User: How can a binder grip a surface where hydrophobic side chains lie beside acidic ones that prefer to stay in water? My target is a type III toxin-antitoxin system toxin of the ToxN/AbiQ family, from Mycoplasmatota, and my binder is a nanobody.

Target: MNELDNKYELKMNKIVFCEIDIDYLKSLYEFDNEVSYNQNYKKHIKAHLGILTSIQNNTFIIPLTSPKEKHLKISNNSNQIEKMFDQDNNSLGVLLIQKIIPVSEILIKRINIEKDKKYGNLILKQLNYIKKNKARILKKVNTHYDKVMNNKKIKFSTNLPADINFLKNYLK

Starting nanobody: QLQLVESGGGLVQAGGSMRLSCAASRNGGIGLMGWHRQAPGKQRELVAKIGEINADYADSVKGRFTISRDNTKNTVYLQMNSLKVEDTAVYYCAAYVGKDNFTYWGQGTQVTVSS

The predicted pose of the binder on its target:
Amino acid sequence: MNELDNKYELKMNKIVFCEIDIDYLKSLYEFDNEVSYNQNYKKHIKAHLGILTSIQNNTFIIPLTSPKEKHLKISNNSNQIEKMFDQDNNSLGVLLIQKIIPVSEILIKRINIEKDKKYGNLILKQLNYIKKNKARILKKVNTHYDKVMNNKKIKFSTNLPADINFLKNYLK
Amino acid sequence: QLQLVESGGGLVQAGGSMRLSCAASRNGGIGLMGWHRQAPGKQRELVAKIGEINADYADSVKGRFTISRDNTKNTVYLQMNSLKVEDTAVYYCAAYVGKDNFTYWGQGTQVTVSS
Repeated sequence: MNELDNKYELKMNKIVFCEIDIDYLKSLYEFDNEVSYNQNYKKHIKAHLGILTSIQNNTFIIPLTSPKEKHLKISNNSNQIEKMFDQDNNSLGVLLIQKIIPVSEILIKRINIEKDKKYGNLILKQLNYIKKNKARILKKVNTHYDKVMNNKKIKFSTNLPADINFLKNYLK
Repeated sequence: QLQLVESGGGLVQAGGSMRLSCAASRNGGIGLMGWHRQAPGKQRELVAKIGEINADYADSVKGRFTISRDNTKNTVYLQMNSLKVEDTAVYYCAAYVGKDNFTYWGQGTQVTVSS
């Protein structure tokens, strides 16, 4: 009973933004080219920002990025992404659900948005959006997770089963 | 392909301090670096490891040992304070290289803590 109840359990009771170890992210990108890895990774980008989630004893980051032309072509009904908007319909960015990656505690640093003032108003607006739309976002993540864990390859998605094994070796 | 050279081991009295160093050759991207130790008749155990943004420690050394990393020299350090006799072991430097999907190990350096 309890193990079946935990199959799709996503831990978003507290929405947590994280920085990710850039050496890990680069190594994972070289292994799986679908991983989201941007320019400026050498100096001032300390980590990609994302939201932390737990599914079945594993910890994952869902990356957050500015909107790009390719994201505009994807319906917001898709489980691939969540396009976020403020009350005036200005873009707040895109959660890249399809680019979900595995992490561990040594590879992440949780951000205290209230204490660390360098993260400006945009991240606060993103946080408010995610809180308001938590149930829809969780459903998209769980649906995508189930698909990618049960299929060999989904176009434009990270290869999550292989990436989980990569992480295990990375931590040895 | 990757060589790890440890230094800094030796004999120290209980309560004392010692600093270990491990320099990696210049063969490419190194992810996690760290220290393991093996006492006689025991399994090798993690002491500390460090990535780009975080470090992790075995419970037995928390508060006494500090791991640090100088990425400009591909060197990791282990500052060991308040040493105890049970810290006596061979200490091995380890480095994970993502490109190779492999962990490289040094030859080890002996640390002996006398009462």

Expert: It has to cover the nonpolar surface while leaving polar groups a partner or access to water. Here the nanobody's binding loops, CDR1 to CDR3, meet the target around D21, I106 and Y170. Numbering is sequential along each chain and follows no antibody scheme. Every structure and effect described here is computed, with no measurements behind it.

User: The first candidate is I30A, in CDR1, where the isoleucine only grazes target D23. Is it predicted to be beneficial, detrimental or neutral?

Expert: Detrimental. The variant has no reliably modelled binding position, a loss that so faint a contact doesn't explain.

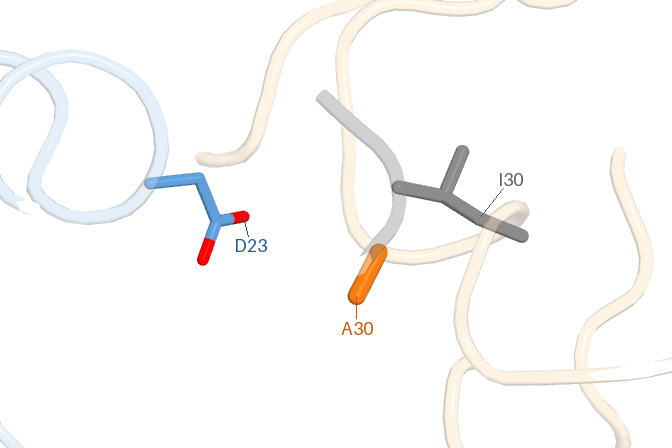
I30A near target D23, with the old side chain gray, the new one orange and target residues blue. The close-ups each come from a single predicted structure, whose polar contacts are dashed; the text counts only contacts that most of the models share.

User: Binder I53, in CDR2, rests against target D21, L107 and I108. How does binding shift, if at all, with I53H?

Expert: Predicted binding hardly shifts, so the start remains the running best. Histidine keeps target D21 and trades L107 and I108 for K109, apparently an even exchange.

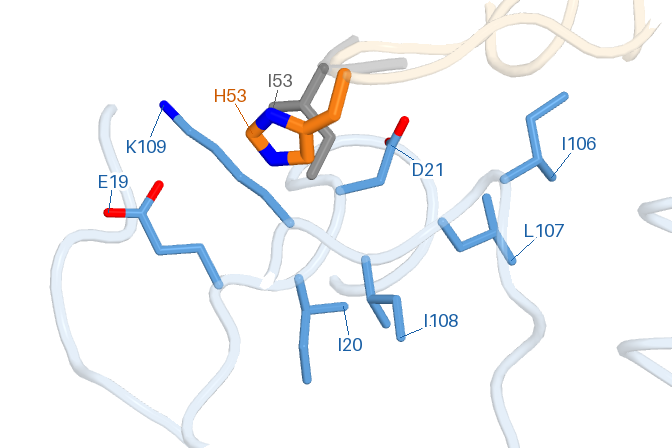
I53H with target D21, L107, I108 and K109.

User: Binder K49, in CDR2, lies against target I106 and hydrogen-bonds to the backbone of target L171. Is K49D a stronger binder?

Expert: No, it's predicted to be weaker, with no dependable pose. Aspartate is short and cannot donate that hydrogen bond, which probably matters.

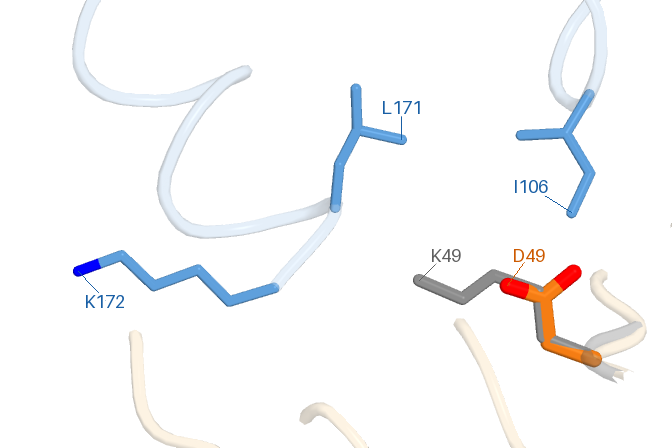
K49D with target I106, L171 and K172.

User: Binder L32, in CDR1, nestles among target I106, Y170 and L171. Does L32F weaken the interaction?

Expert: Yes, it weakens the predicted interaction, and the binder's placement becomes uncertain. Phenylalanine is also hydrophobic, so its size or flat shape may be the trouble.

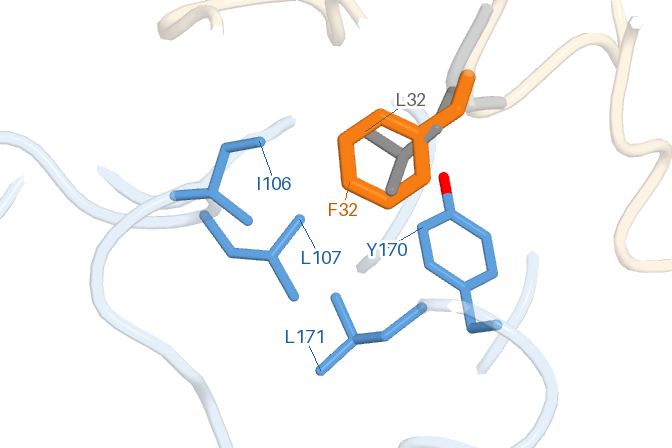
L32F with target I106, L107, Y170 and L171.

User: Binder G98, in CDR3, just brushes target S27 and F166. Choose a label for G98K: beneficial, detrimental or neutral.

Expert: Detrimental, by prediction. No convincing complex emerges, perhaps because a long, charged side chain is hard to fit where there was none.

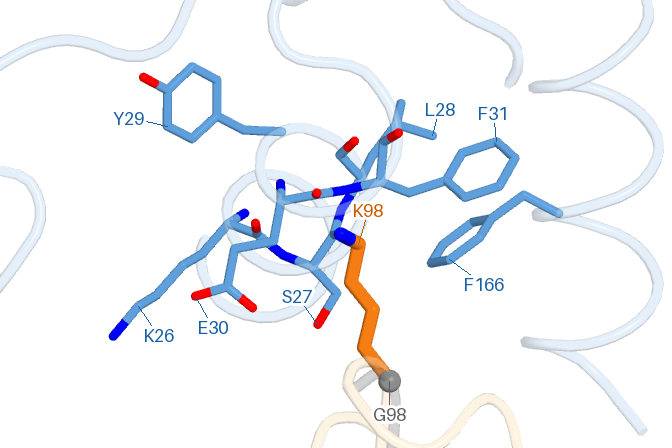
G98K with target S27, E30 and F166.

User: Back at binder I30, with its faint touch on target D23, which way does I30S move binding?

Expert: Predicted binding moves downward, and the pose is unsettled. Alanine and serine both remove bulk, so isoleucine may be supporting the shape of its own loop.

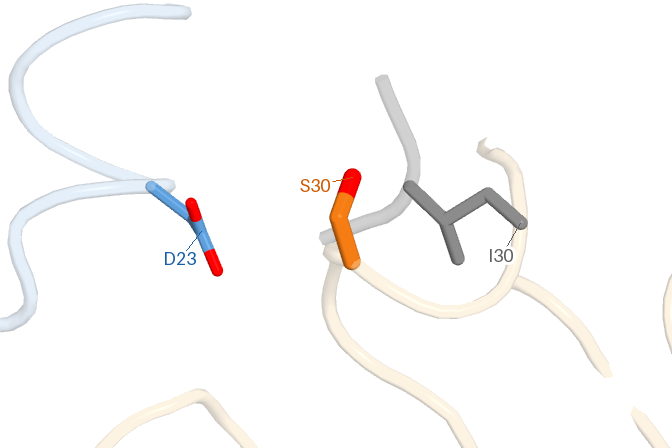
I30S near target D23.

User: Binder Y96, in CDR3, leans on target N169 and Y170. Does Y96A bind more strongly?

Expert: No, it's expected to bind more weakly. Its position can't be assigned with confidence, and a methyl group is probably too short to reach this target helix.

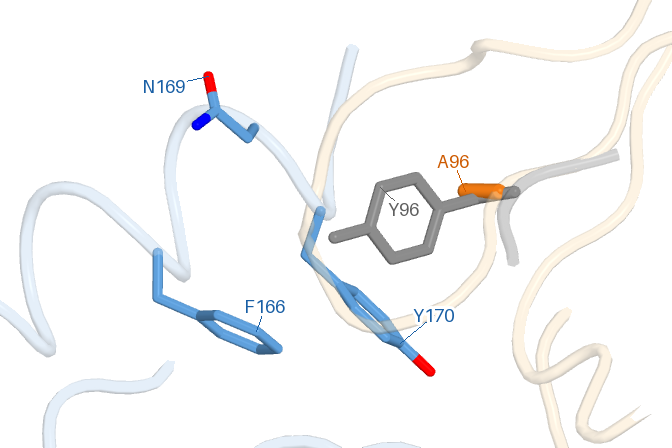
Y96A with target F166, N169 and Y170.

User: Binder D56, in CDR2, contacts target I106. Does D56E weaken the interaction?

Expert: No, the modelled interaction tightens, and this candidate becomes the running best. Glutamate still meets target I106, so the contacts don't explain the gain. Its extra methylene may let the charge sit farther from that nonpolar side chain.

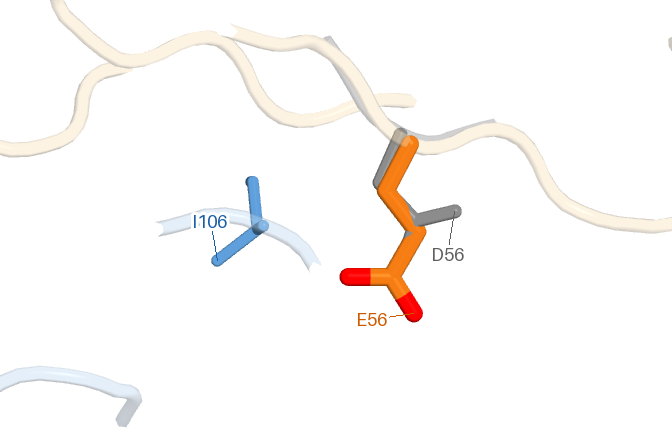
D56E beside target I106.

User: With D56E carried forward, Y96M replaces the ring that lies against target N169 and Y170. Beneficial, detrimental or neutral?

Expert: Beneficial in the predictions, and it joins the running best. Methionine keeps target Y170 but gives up N169, while binder N101 gains contact with target F166. A flexible hydrophobic chain may provide the reach alanine lacks while letting CDR3 settle differently.

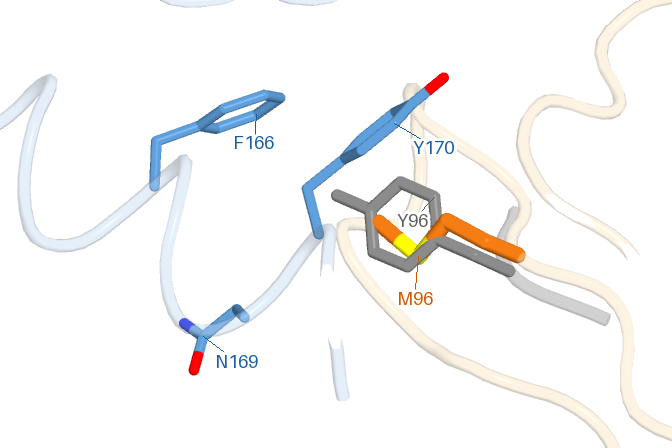
Y96M with target F166, N169 and Y170.

User: On that background, L32G removes the side chain touching target I106, Y170 and L171. Does binding shift?

Expert: Computed binding shifts far downward, leaving no trustworthy pose. Glycine likely opens a gap over the hydrophobic patch and loosens the backbone.

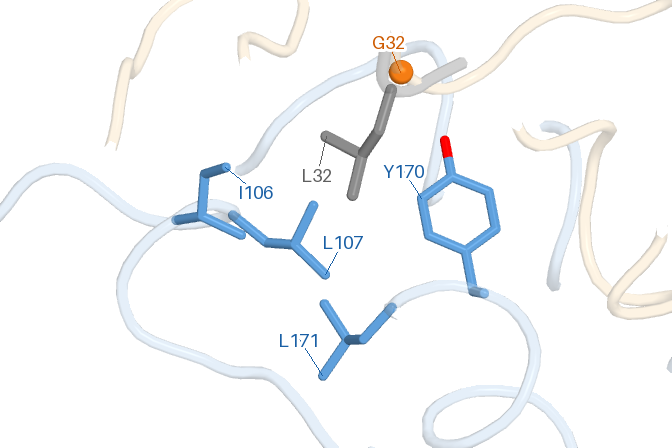
L32G with target I106, L107, Y170 and L171.

User: Is L32V, with valine replacing the leucine against target I106, Y170 and L171, a stronger binder?

Expert: No, it's predicted to be much weaker, and no clear binding arrangement appears. Valine is nonpolar but shorter, and probably cannot span the patch.

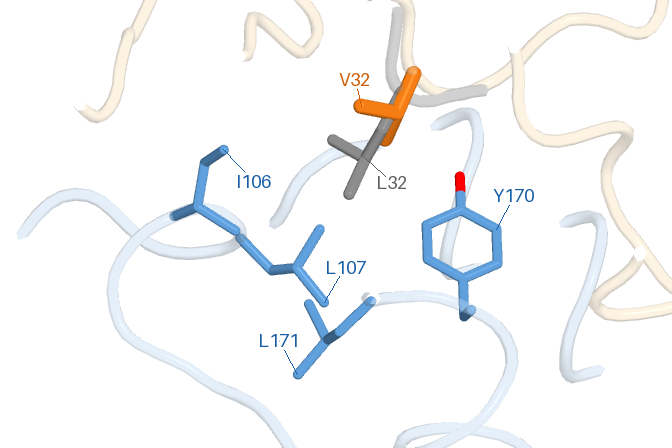
L32V with target I106, L107, Y170 and L171.

User: Binder E52, in CDR2, hydrogen-bonds through its backbone to target D21, whose negative charge lies close to its own. It also touches target I22 and bonds to that residue's backbone. Does E52R weaken the interaction?

Expert: No, the predicted interaction is essentially unaffected, and the running best keeps E52. Arginine retains the target D21 bond and I22 packing, and forms a salt bridge with target D23. However, the bond to target I22 goes, binder I53 loses target E19, and binder N101 loses target N169. These losses may cancel the better charge pairing.

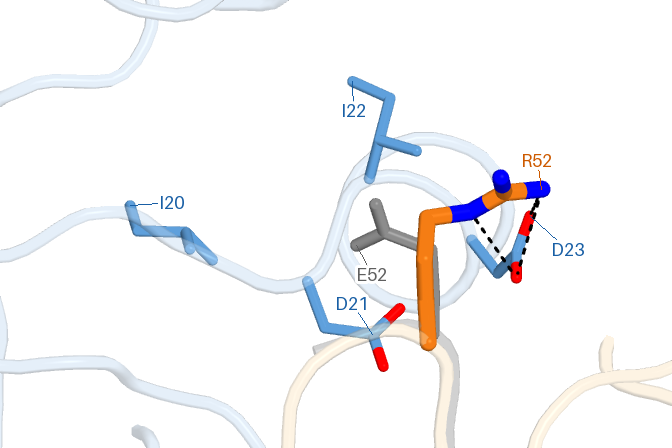
E52R with target I20, D21, I22 and D23.

User: L32I puts an isomer in place of the leucine that meets target I106, Y170 and L171. Which label fits: beneficial, detrimental or neutral?

Expert: Strongly detrimental, as computed, with the pose left in doubt. The volume is unchanged, which points to shape: isoleucine, like valine, branches right next to the backbone.

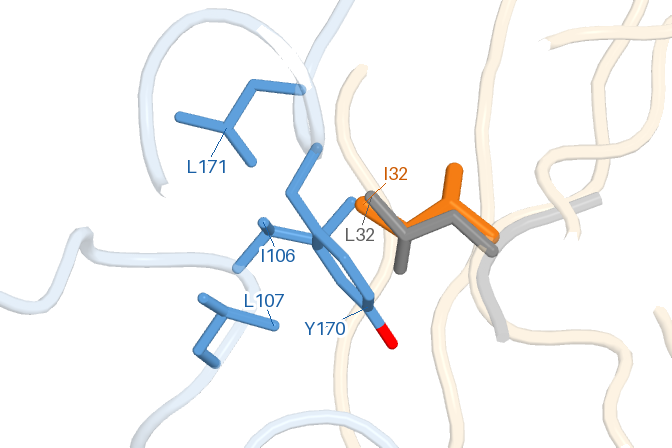
L32I with target I106, L107, Y170 and L171.

User: In the running best, binder G98 skims target S27, F166 and Y170. How does binding respond to G98P?

Expert: Predicted binding shifts upward, and G98P is carried forward with D56E and Y96M. Proline sits against target S27 and Y170. Binder E52 gains contact with target D23, though binder N101 loses target F166. The compact ring may fill a space that cannot accommodate lysine, and may also stiffen CDR3.

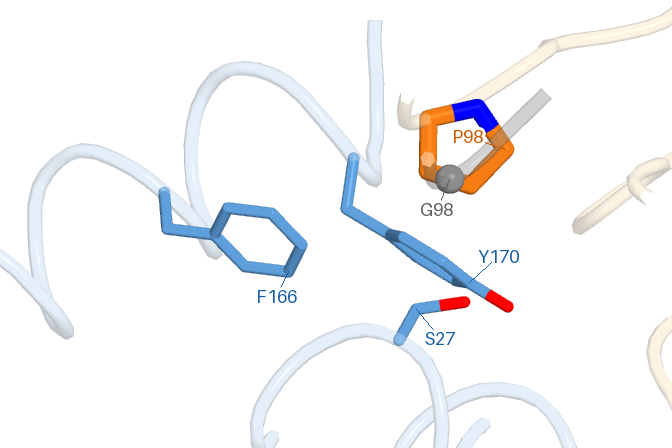
G98P with target S27, F166 and Y170.

User: Binder I53 now lies across target E19, I20, D21, L107, I108 and K109. Is I53K a stronger binder?

Expert: No, it's modelled as weaker. Lysine forms a salt bridge with target E19 but gives up the broad packing, and binder E52 shifts its packing from target D23 to D21. The charge pair probably can't repay the lost coverage.

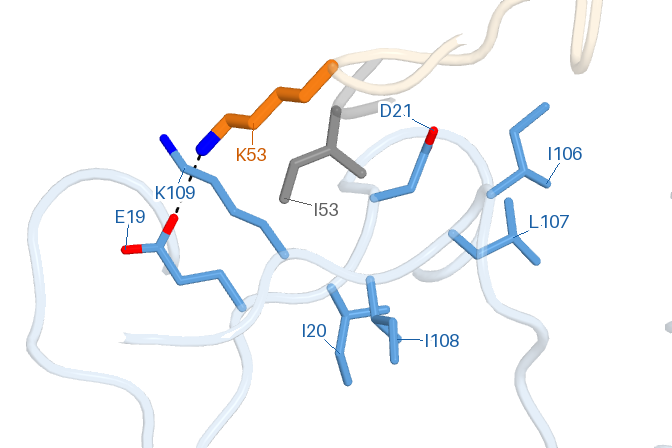
I53K with target E19, D21, L107, I108 and K109.

User: K49F replaces the lysine that touches target I106 and bonds to the target L171 backbone. Does it weaken the interaction?

Expert: Yes, the predicted interaction weakens greatly, and the binder finds no reliable position. A ring could offer nonpolar contact, but like aspartate it cannot donate the hydrogen bond, and it may also crowd the site.

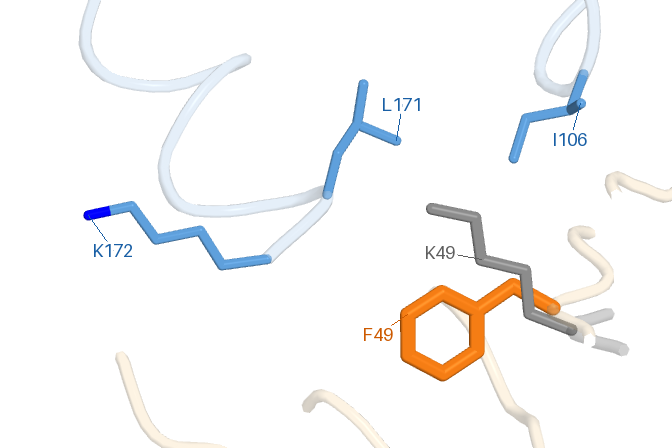
K49F with target I106, L171 and K172.

User: Consider L32F on the current running best, where leucine still contacts target I106, Y170 and L171. Beneficial, detrimental or neutral?

Expert: Predicted to be detrimental, by a wide margin. Phenylalanine keeps those partners and adds target L107. Hydrogen bonds appear from the binder I53 backbone to target D21 and from binder N54 to the target I106 backbone. Binder P98 reaches target F166, while binder I53 loses target I108. These contacts don't explain the drop, though the larger ring may strain the fit.

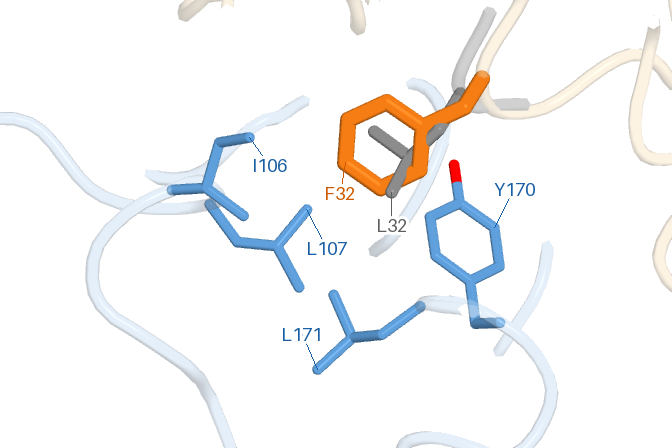
L32F with target I106, L107, Y170 and L171.

User: What shift, if any, comes with I53N, replacing the isoleucine that covers target E19 to D21 and L107 to K109?

Expert: Expected binding shifts sharply downward. Asparagine makes only glancing contact with target D21. Binder E52 moves its packing from target D23 to D21, and binder E56 loses target I106. A small polar side chain seems unable to hold this part of CDR2 against the target.

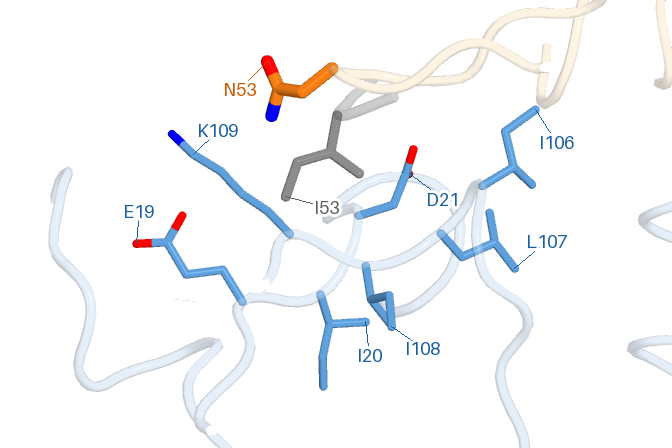
I53N with target E19, D21, L107, I108 and K109.

User: Which candidate ranks highest overall?

Expert: The one combining the substitutions D56E, Y96M and G98P. It is predicted to bind far better than the start, with a confidently modelled interface.

Final nanobody: QLQLVESGGGLVQAGGSMRLSCAASRNGGIGLMGWHRQAPGKQRELVAKIGEINAEYADSVKGRFTISRDNTKNTVYLQMNSLKVEDTAVYYCAAMVPKDNFTYWGQGTQVTVSS

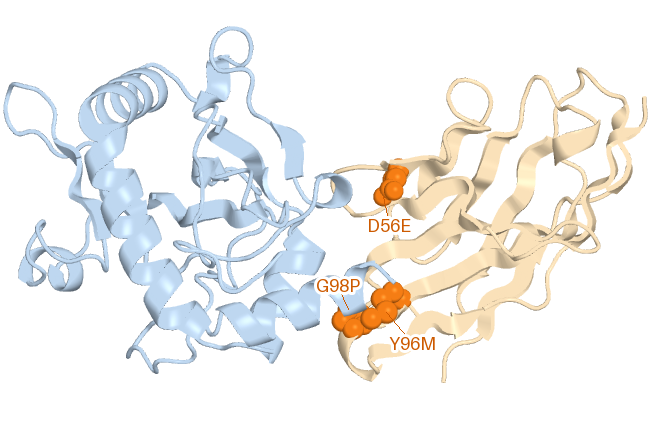
The whole final complex, with the target pale blue, the binder pale orange and the side chains changed by D56E, Y96M and G98P as orange spheres.

User: What does this target want from a binder?

Expert: The predictions favor closely fitted nonpolar contact on target I106, Y170 and L171, edged by hydrogen bonds to the target backbone. At binder position 32 they favor leucine over every smaller, larger or differently branched replacement tried. At binder 49 they favor lysine, probably because it both packs and donates a hydrogen bond. Binder 53 does best with broad packing from isoleucine, although histidine is comparable on the starting design, and binder 30 does better with isoleucine than with small side chains.

They also favor glutamate at binder 56 beside target I106, and methionine at binder 96 and proline at binder 98 against target Y170. In the final model, binder N54 bonds to the backbone of target E105 and I108, binder N101 to target N169, and binder T103 to the backbone of target K172, though no substitution tests their importance.

The predictions argue against aspartate or phenylalanine at binder 49, lysine or asparagine at 53, alanine at 96 and lysine at 98. Nor do they reward giving up packing for a salt bridge to the target's acidic residues: at this site, a side chain's shape appears to count for more than an added charge pair.